Q: What is the target, and where does the binder sit on it?

A: It is the FAD assembly factor SdhE from Spongiibacteraceae. The binder, a nanobody, sits across a largely hydrophobic helical surface and a loop near the target's C-terminus. Every structure and outcome here is a computed prediction, and nothing is measured.

Q: The target sequence is: MYTENEIKRIYWGCRRGMLELDLVMVPFFEQRFRQLAERDQQRFVRLLECEDTQLFQWFLGKEQPEDADLAAIVEAINAFSKGTAP

The starting nanobody is: QVQLVESGGGLVQAGGSLRLSCAASGRTSSLRGIAWFRQAPGKEREFVAAVVFSRYTAYADSVKGRFTISRDNAKNTVFLQMNSLKPEDTAVYYCAASTSIMGILSAEGVDYWGQGTQVTVSS

Here is the predicted structure of the unmutated complex.
Amino acid sequence: MYTENEIKRIYWGCRRGMLELDLVMVPFFEQRFRQLAERDQQRFVRLLECEDTQLFQWFLGKEQPEDADLAAIVEAINAFSKGTAP
Amino acid sequence: QVQLVESGGGLVQAGGSLRLSCAASGRTSSLRGIAWFRQAPGKEREFVAAVVFSRYTAYADSVKGRFTISRDNAKNTVFLQMNSLKPEDTAVYYCAASTSIMGILSAEGVDYWGQGTQVTVSS
């Protein structure tokens, strides 16, 4: 679906330089991205275009994206980031 | 449900090294991250280093290049190797754990704390 060069470019886009975002996005990309359906991969790539402050609020769960495609991929990332606490 | 026990603190001369250990036990499968925080006298508890999913690491700027966090997956033990220690590193060091990646980087997001181990760096 994506070439290896495109995968490397997407990975670089996950490296925001903000600790909170890097610790969420890099593990998600490395562990889940290749296994996502093409639609969700496109959603993730689009998510990389968003500003760091917006991503931060979404990953904290304080806000939700208005765009349905962004909301879907943010939900997947947040489910990945949280443990299954009792 | 999770217990964290720190060890390895002590007195060391400036420029020296110490290695802290944090053993986690109990219901550890839901943890997303384990971190070290420290608290100097009269100061607030501050983030030092974290490891997420046993391999993704983050460090406070003040310790980058001097401290290394690592994890022994077989024993649910996290280590903090502290090199080139300075008097400013003197503090009680706390092991911390969270069920959320976002929660491990601030004291407010931590779900479980250890009791702390004293590190004293003399000049």
């Amino acid at each position: 679906m994506y070439t290896e060069n495109e995968i490397k470019r997407i990975y670089w886009g996950c490296r925001r330089g903000m600790l909170e975002l890097d610790l969420v996005m890099v593990p998600f990309f490395e562990q889940r991205f290749r296994q996502l359906a093409e639609r969700d991969q496109q959603r993730f790539v689009r998510l990389l275009e968003c500003e760091d402050t917006q991503l931060f609020q979404w990953f904290l769960g304080k806000e939700q994206p208005e765009d349905a495609d962004l909301a879907a991929i943010v939900e997947a990332i947040n489910a990945f980031s949280k443990g299954t606490a009792p | 449900q999770v217990q964290l026990v720190e060890s390895g603190g002590g007195l060391v001369q400036a420029g020296g090294s110490l290695r802290l250990s944090c053993a986690a036990s109990g219901r550890t499968s839901s943890l997303r991250g384990i971190a070290w925080f420290r608290q100097a006298p009269g100061k607030e508890r501050e983030f030092v280093a974290a490891v997420v999913f046993s391999r993704y690491t983050a460090y406070a700027d003040s310790v980058k290049g001097r401290f290394t966090i690592s994890r022994d997956n077989a024993k649910n033990t996290v280590f903090l190797q502290m090199n080139s220690l300075k008097p400013e590193d003197t503090a009680v060091y706390y092991c911390a754990a969270s069920t959320s990646i976002m929660g491990i980087l601030s004291a407010e997001g931590v779900d479980y704390w250890g009791q702390g181990t004293q590190v004293t760096v003399s000049s």

How do the rounds work?

A: Each makes swaps in the nanobody and compares the result with the parent sequence, the best design so far. Numbering is sequential along each chain and follows no antibody scheme.

Q: The first round swaps Ser30 to Leu in CDR1 and Tyr56 to Lys in CDR2. Is predicted binding tighter or looser?

A: Much looser. In the parent sequence, Tyr56 lies against the target's Val26, Pro27 and Glu30 and hydrogen-bonds to Glu30, while Ser30 only grazes the target's loop. The variant has no reliable placement, and neither swap can be singled out.

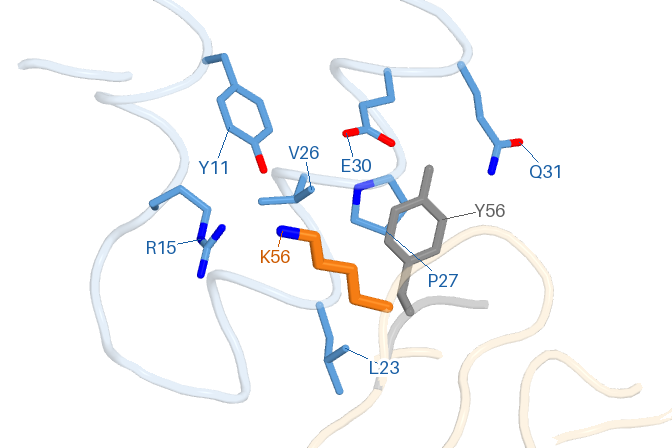
Tyr56 to Lys, overlaid on the parent's pose, with the old side chain gray, the new one orange, and target residues including Val26, Pro27 and Glu30 blue. Only one of the repeated predictions is pictured each time, with dashes for its possible hydrogen bonds; the text counts only contacts that most of the models share.

Q: Sort Tyr56 to Phe, on its own, into a bin: stronger binder, weaker binder or no change.

A: Weaker, by prediction. Phe keeps the ring but lacks the hydroxyl, and the nanobody's position becomes uncertain. That suggests the hydrogen bond to the target's Glu30 helps anchor CDR2.

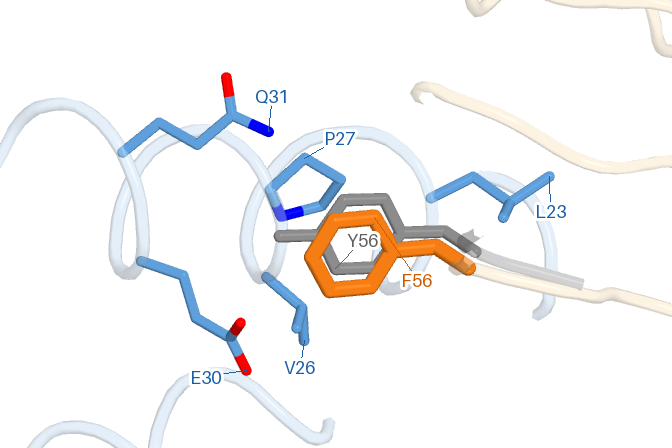
Tyr56 to Phe, beside target Val26, Pro27 and Glu30.

Q: Is Leu105 to Gln, in CDR3, predicted to improve on the parent sequence?

A: No, it is a large step backward. Leu105 rests against the target's Leu19, Glu20 and Leu23, and with Gln no dependable complex emerges. A polar amide is probably a poor partner for those leucines.

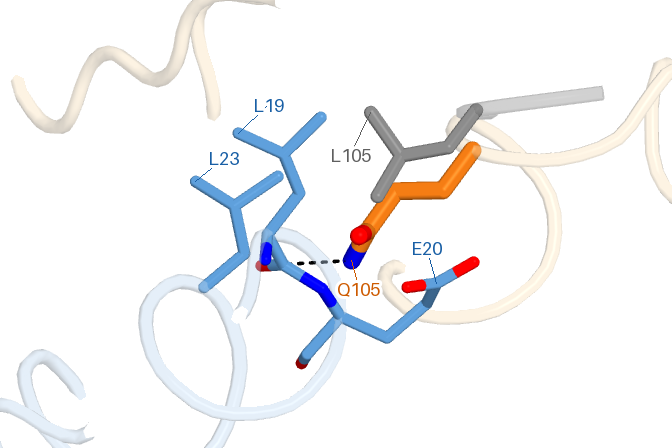
Leu105 to Gln, beside target Leu19, Glu20 and Leu23.

Q: Does Val110 to Ile, also in CDR3, damage the interface?

A: No, it is expected to benefit binding, and Ile110 joins the parent sequence. Neither residue makes steady contact with the target, so the contacts do not explain the gain.

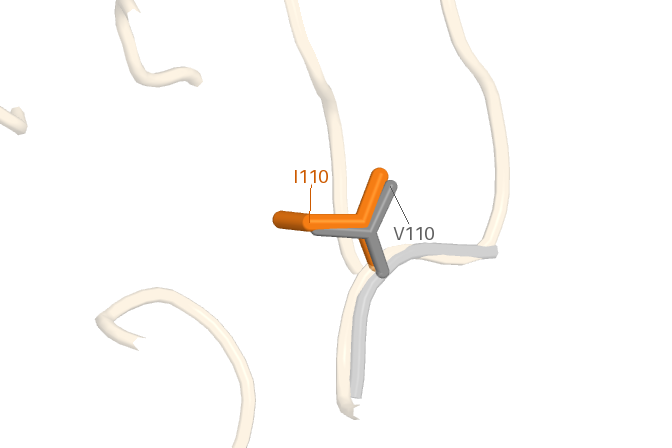
Val110 to Ile, with no target residue near enough to draw.

Q: With Ser30 to Leu and Tyr56 to Asp together, is binding tighter or looser?

A: Far looser in the prediction, with no trustworthy placement. Ser30 only brushes the target's Gly83, whereas Tyr56 covers its Val26, Pro27 and Glu30. Asp removes the ring and could repel Glu30, though a cost from Leu30 cannot be excluded.

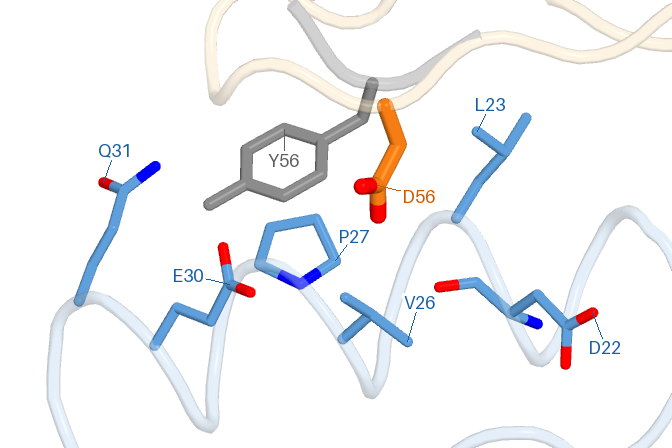
Tyr56 to Asp, overlaid on the parent's pose near target Val26, Pro27 and Glu30.

Q: Where does Ser100 to Tyr, in CDR3, belong: stronger, weaker or unchanged?

A: It is modelled as weaker. Ser100 skims the target's Ser81 and Lys82, while Tyr leans on Lys82 and hydrogen-bonds to the backbone of the target's Phe59. These contacts leave the decline unexplained, and show that an extra hydrogen bond need not make a better design.

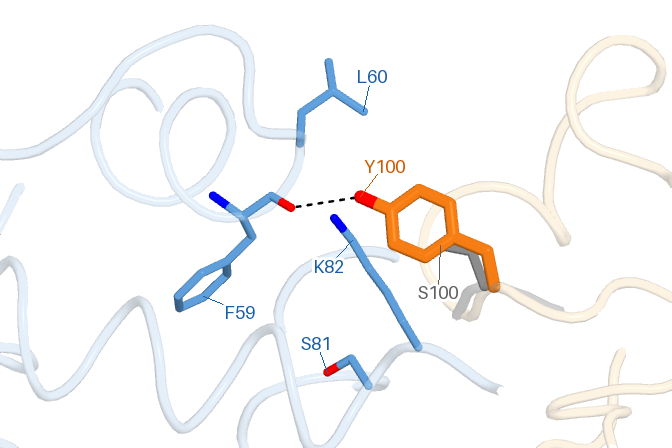
Ser100 to Tyr, among target Phe59, Leu60, Ser81 and Lys82.

Q: Would Arg32 to Tyr, in CDR1, be an improvement?

A: No, it is a large predicted setback. Arg32 hydrogen-bonds to the backbone of the target's Phe80 and lies along its Ser81, Lys82 and Gly83. Tyr yields no convincing complex, perhaps because a rigid ring cannot reproduce arginine's flexible reach and hydrogen bonding.

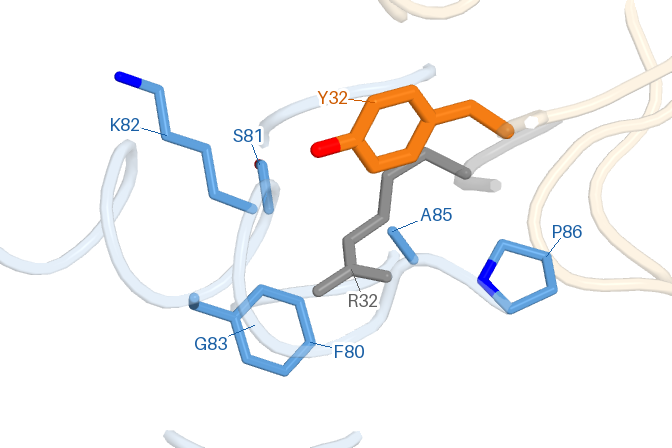
Arg32 to Tyr, near target Phe80, Ser81, Lys82 and Gly83.

Q: Does Ser100 to Asn harm the interface?

A: No, predicted binding improves, and Asn100 is carried forward alongside Ile110. Serine's glancing contact with the target's Ser81 and Lys82 gives way to firmer packing against Lys82. The somewhat longer side chain may close a gap while remaining polar.

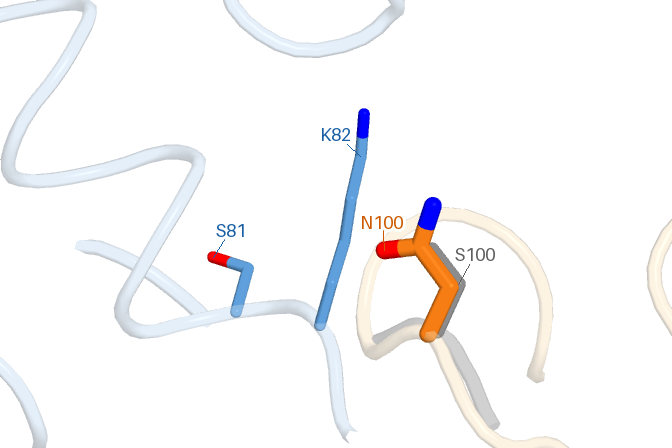
Ser100 to Asn, beside target Ser81 and Lys82.

Q: Relative to that parent sequence, is Arg32 to Asp tighter or looser?

A: Much looser, as computed. Arg32 here hydrogen-bonds to the target's backbone at Phe80 and Lys82, while Asp scarcely reaches Ser81 and Lys82. CDR3 also loses its backbone hydrogen bonds from Thr99 to the target's Gly83 and from Ile101 to its Ser81, along with the packing of Asn100. A short carboxylate cannot donate to backbone carbonyls, and the wider losses suggest that arginine holds the target's loop in place for CDR3.

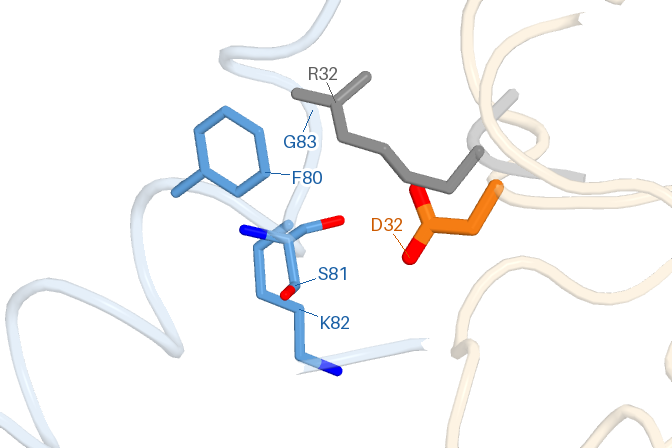
Arg32 to Asp, near target Phe80, Ser81, Lys82 and Gly83.

Q: Which bin takes Arg32 to Leu with Val52 to Ile in CDR2: stronger, weaker or no change?

A: Weaker, by a wide predicted margin, and the binding position is unresolved. Val52 normally touches the target's Leu23, where Ile might crowd, and Leu cannot make arginine's side-chain hydrogen bonds. That fits the other Arg32 swaps, but the two effects are not separated.

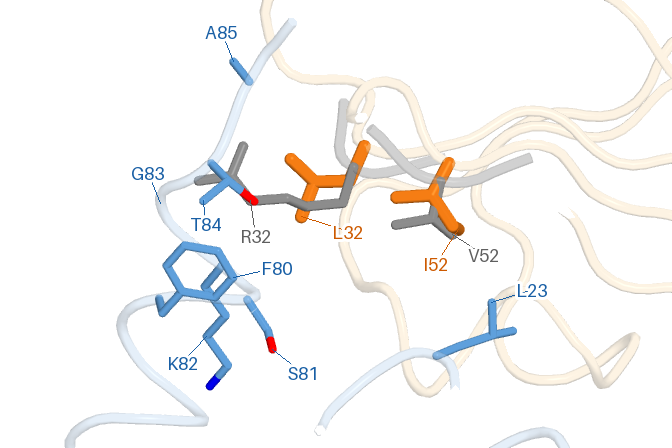
Arg32 to Leu and Val52 to Ile, with target Leu23 and Phe80 through Ala85.

Q: Do Asn100 to Tyr and Ile101 to Thr, both in CDR3, improve the prediction?

A: No, they are a step backward. Tyr100 hydrogen-bonds to the backbone of the target's Phe59 and contacts its Ser81 and Lys82. Thr101 keeps the backbone bond to Ser81 but gives up isoleucine's packing against the target's Leu23 and Val24, and the nanobody's Arg32 loses its hydrogen bonds. Reduced hydrophobic cover may contribute, although Tyr100 is also unfavorable alone.

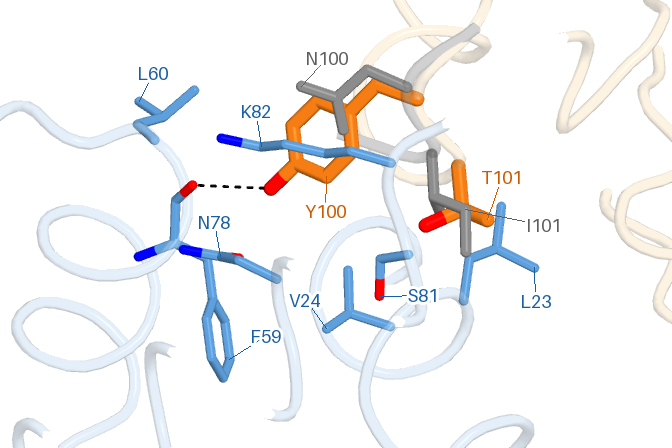
Asn100 to Tyr and Ile101 to Thr, among target Leu23, Val24, Phe59, Ser81 and Lys82.

Q: Do Arg55 to Ser and Ala58 to Leu, in CDR2, damage the interface?

A: Yes, binding is expected to suffer badly. Arg55 forms a salt bridge with the target's Glu30, and Ala58 fits against its Leu19 and Leu23. The variant cannot be placed reliably. The lost charge, the added bulk or both could be responsible.

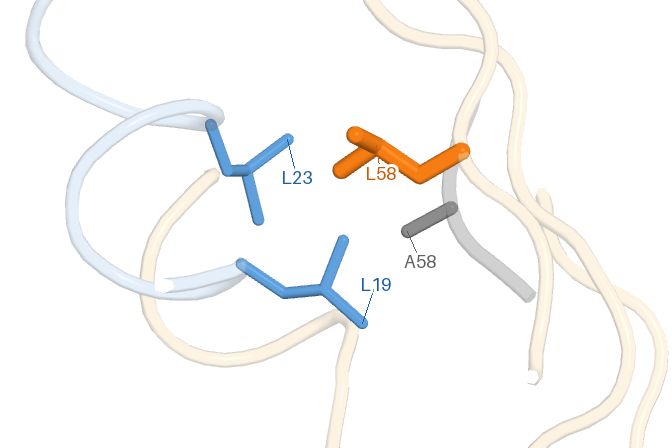
Ala58 to Leu, beside target Leu19 and Leu23.

Q: Is binding tighter or looser with Thr99 to Ile and Ile104 to Trp, in CDR3?

A: It is predicted to be far looser, with no settled arrangement. Thr99 shares a backbone hydrogen bond with the target's Gly83, and Ile104 only grazes its Leu23. Larger side chains might distort CDR3, but the pair does not reveal which swap matters.

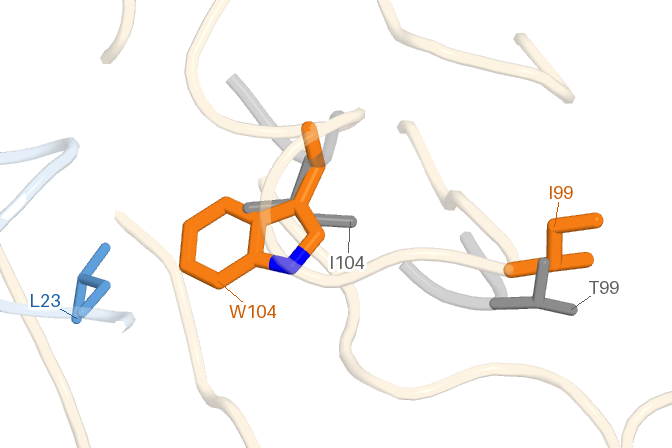
Thr99 to Ile and Ile104 to Trp, with target Leu23.

Q: Sort Asn100 to Thr: stronger, weaker or no change?

A: Much weaker in the model. Asparagine's packing against the target's Lys82 fades to a light touch on Ser81 and Lys82. Serine makes similarly faint contacts, so these alone hardly explain the size of the drop. Threonine's branching near the backbone may suit this loop poorly.

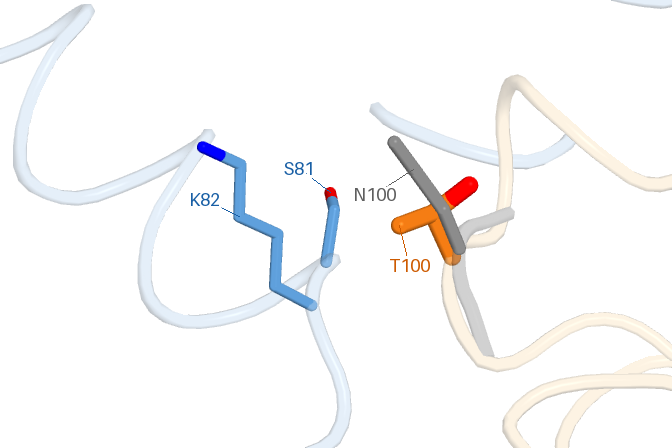
Asn100 to Thr, beside target Ser81 and Lys82.

Q: Is Leu105 to Ser an improvement on the parent sequence?

A: No, the prediction is a long step backward. Ser still contacts the target's Leu19 and Glu20 and adds a hydrogen bond to Glu20, while the nanobody's framework Phe47 gains contact with Leu19. However, Ser does not reach the target's Leu23. Together with the Gln result, this suggests that position 105 needs hydrophobic bulk.

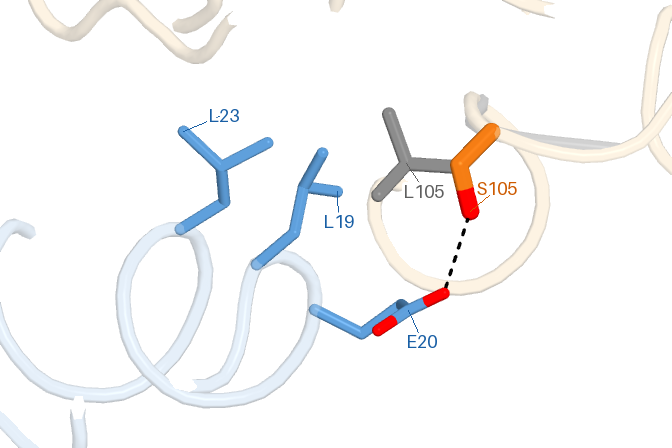
Leu105 to Ser, beside target Leu19, Glu20 and Leu23.

Q: Does Ser30 to Asp hurt the interface?

A: No, predicted binding holds about level, and the parent sequence keeps Ser. In this parent, Ser30 rests on the target's Thr84 and hydrogen-bonds to its backbone. Asp retains the packing without the bond, suggesting that this bond contributes little.

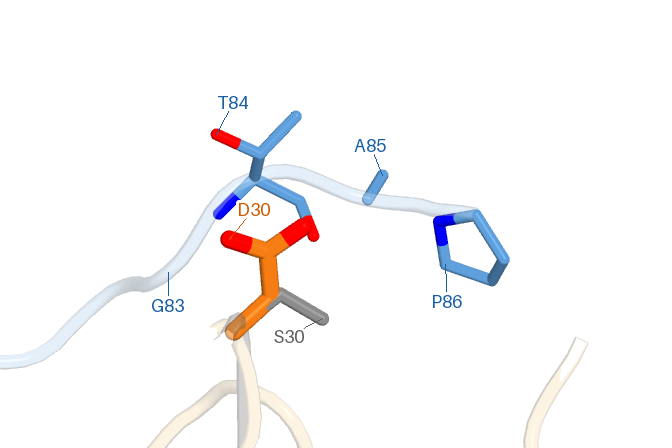
Ser30 to Asp, near target Gly83, Thr84, Ala85 and Pro86.

Q: Do Thr57 to Pro and Ala58 to Gly, in CDR2, give a tighter or a looser binder?

A: Tighter, as predicted, and both enter the parent sequence. Position 57 brushes the target's Leu23 before and after. Ala58 sits against the target's Leu19 and Leu23, whereas Gly only grazes Leu19. The nanobody's Phe47 now meets Leu19, and its Met102 loses contact with the target's Glu20. Rigid proline beside flexible glycine may reshape the backbone favorably, but neither earns the credit alone.

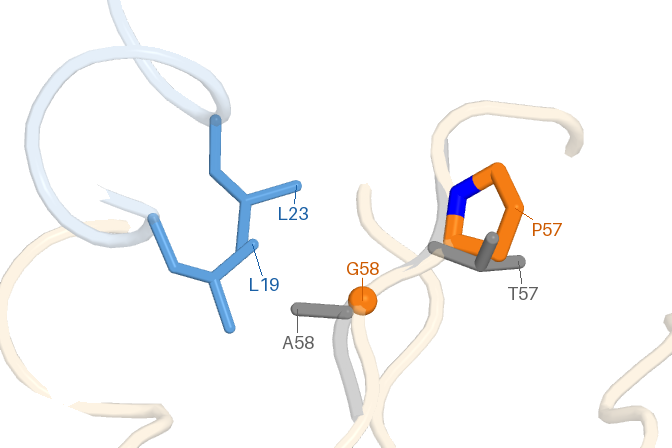
Thr57 to Pro and Ala58 to Gly, beside target Leu19 and Leu23.

Q: Is Met102 to Ala, in CDR3, a stronger binder, a weaker one or no change?

A: A weaker one, by prediction. Met102 reaches into a hydrophobic patch formed by the target's Val24, Phe56, Phe59 and Leu60, which Ala hardly touches. The nanobody's Ile101 and Leu105 also lose contact with the target's Leu23, and Arg32 loses its hydrogen bond to the target's Phe80. The long side chain probably helps seat its neighbors as well.

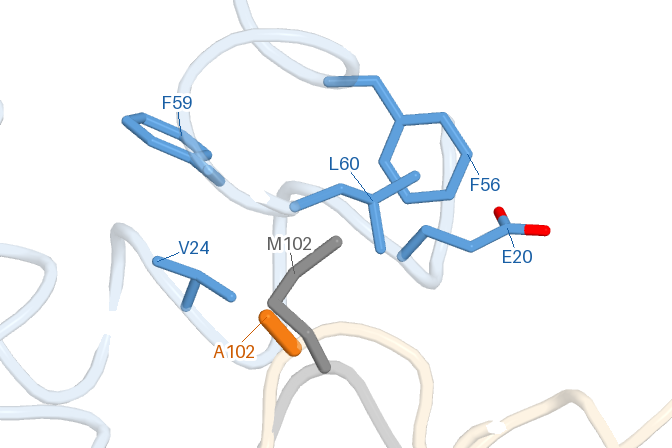
Met102 to Ala, among target Val24, Phe56, Phe59 and Leu60.

Q: Which design is best overall?

A: The one combining Thr57 to Pro, Ala58 to Gly, Ser100 to Asn and Val110 to Ile. It is predicted to be far better than the start, with a confidently modelled interface.

Its sequence is: QVQLVESGGGLVQAGGSLRLSCAASGRTSSLRGIAWFRQAPGKEREFVAAVVFSRYPGYADSVKGRFTISRDNAKNTVFLQMNSLKPEDTAVYYCAASTNIMGILSAEGIDYWGQGTQVTVSS

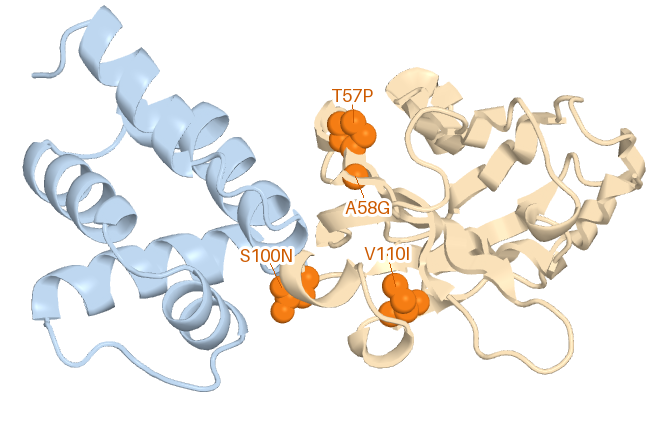
The whole final complex, with the target pale blue, the nanobody pale orange and side chains that differ from the start as orange spheres.

Q: What does this target want from a binder?

A: The predictions favor hydrophobic side chains over its helices. The nanobody's Leu105 covers target Leu19 and Leu23, Ile101 covers target Leu23 and Val24, and Met102 reaches the patch around target Phe56 and Phe59, with further packing from the nanobody's Phe47, Val52 and Phe53. At binder position 56 they favor tyrosine, apparently for both its ring and its hydrogen bond to target Glu30.

For the target's loop, they favor the long hydrogen-bond donor Arg32, accompanied by backbone bonds from the nanobody's Thr99 and Ile101. The gains come from around this core, through Asn100, Ile110 and the Pro57 and Gly58 pair.

They argue against replacing the nanobody's Arg32 or Tyr56, making position 105 polar, trimming Met102 to Ala, or putting Tyr or Thr at position 100. A new hydrogen bond does not appear to make up for lost hydrophobic packing on this surface.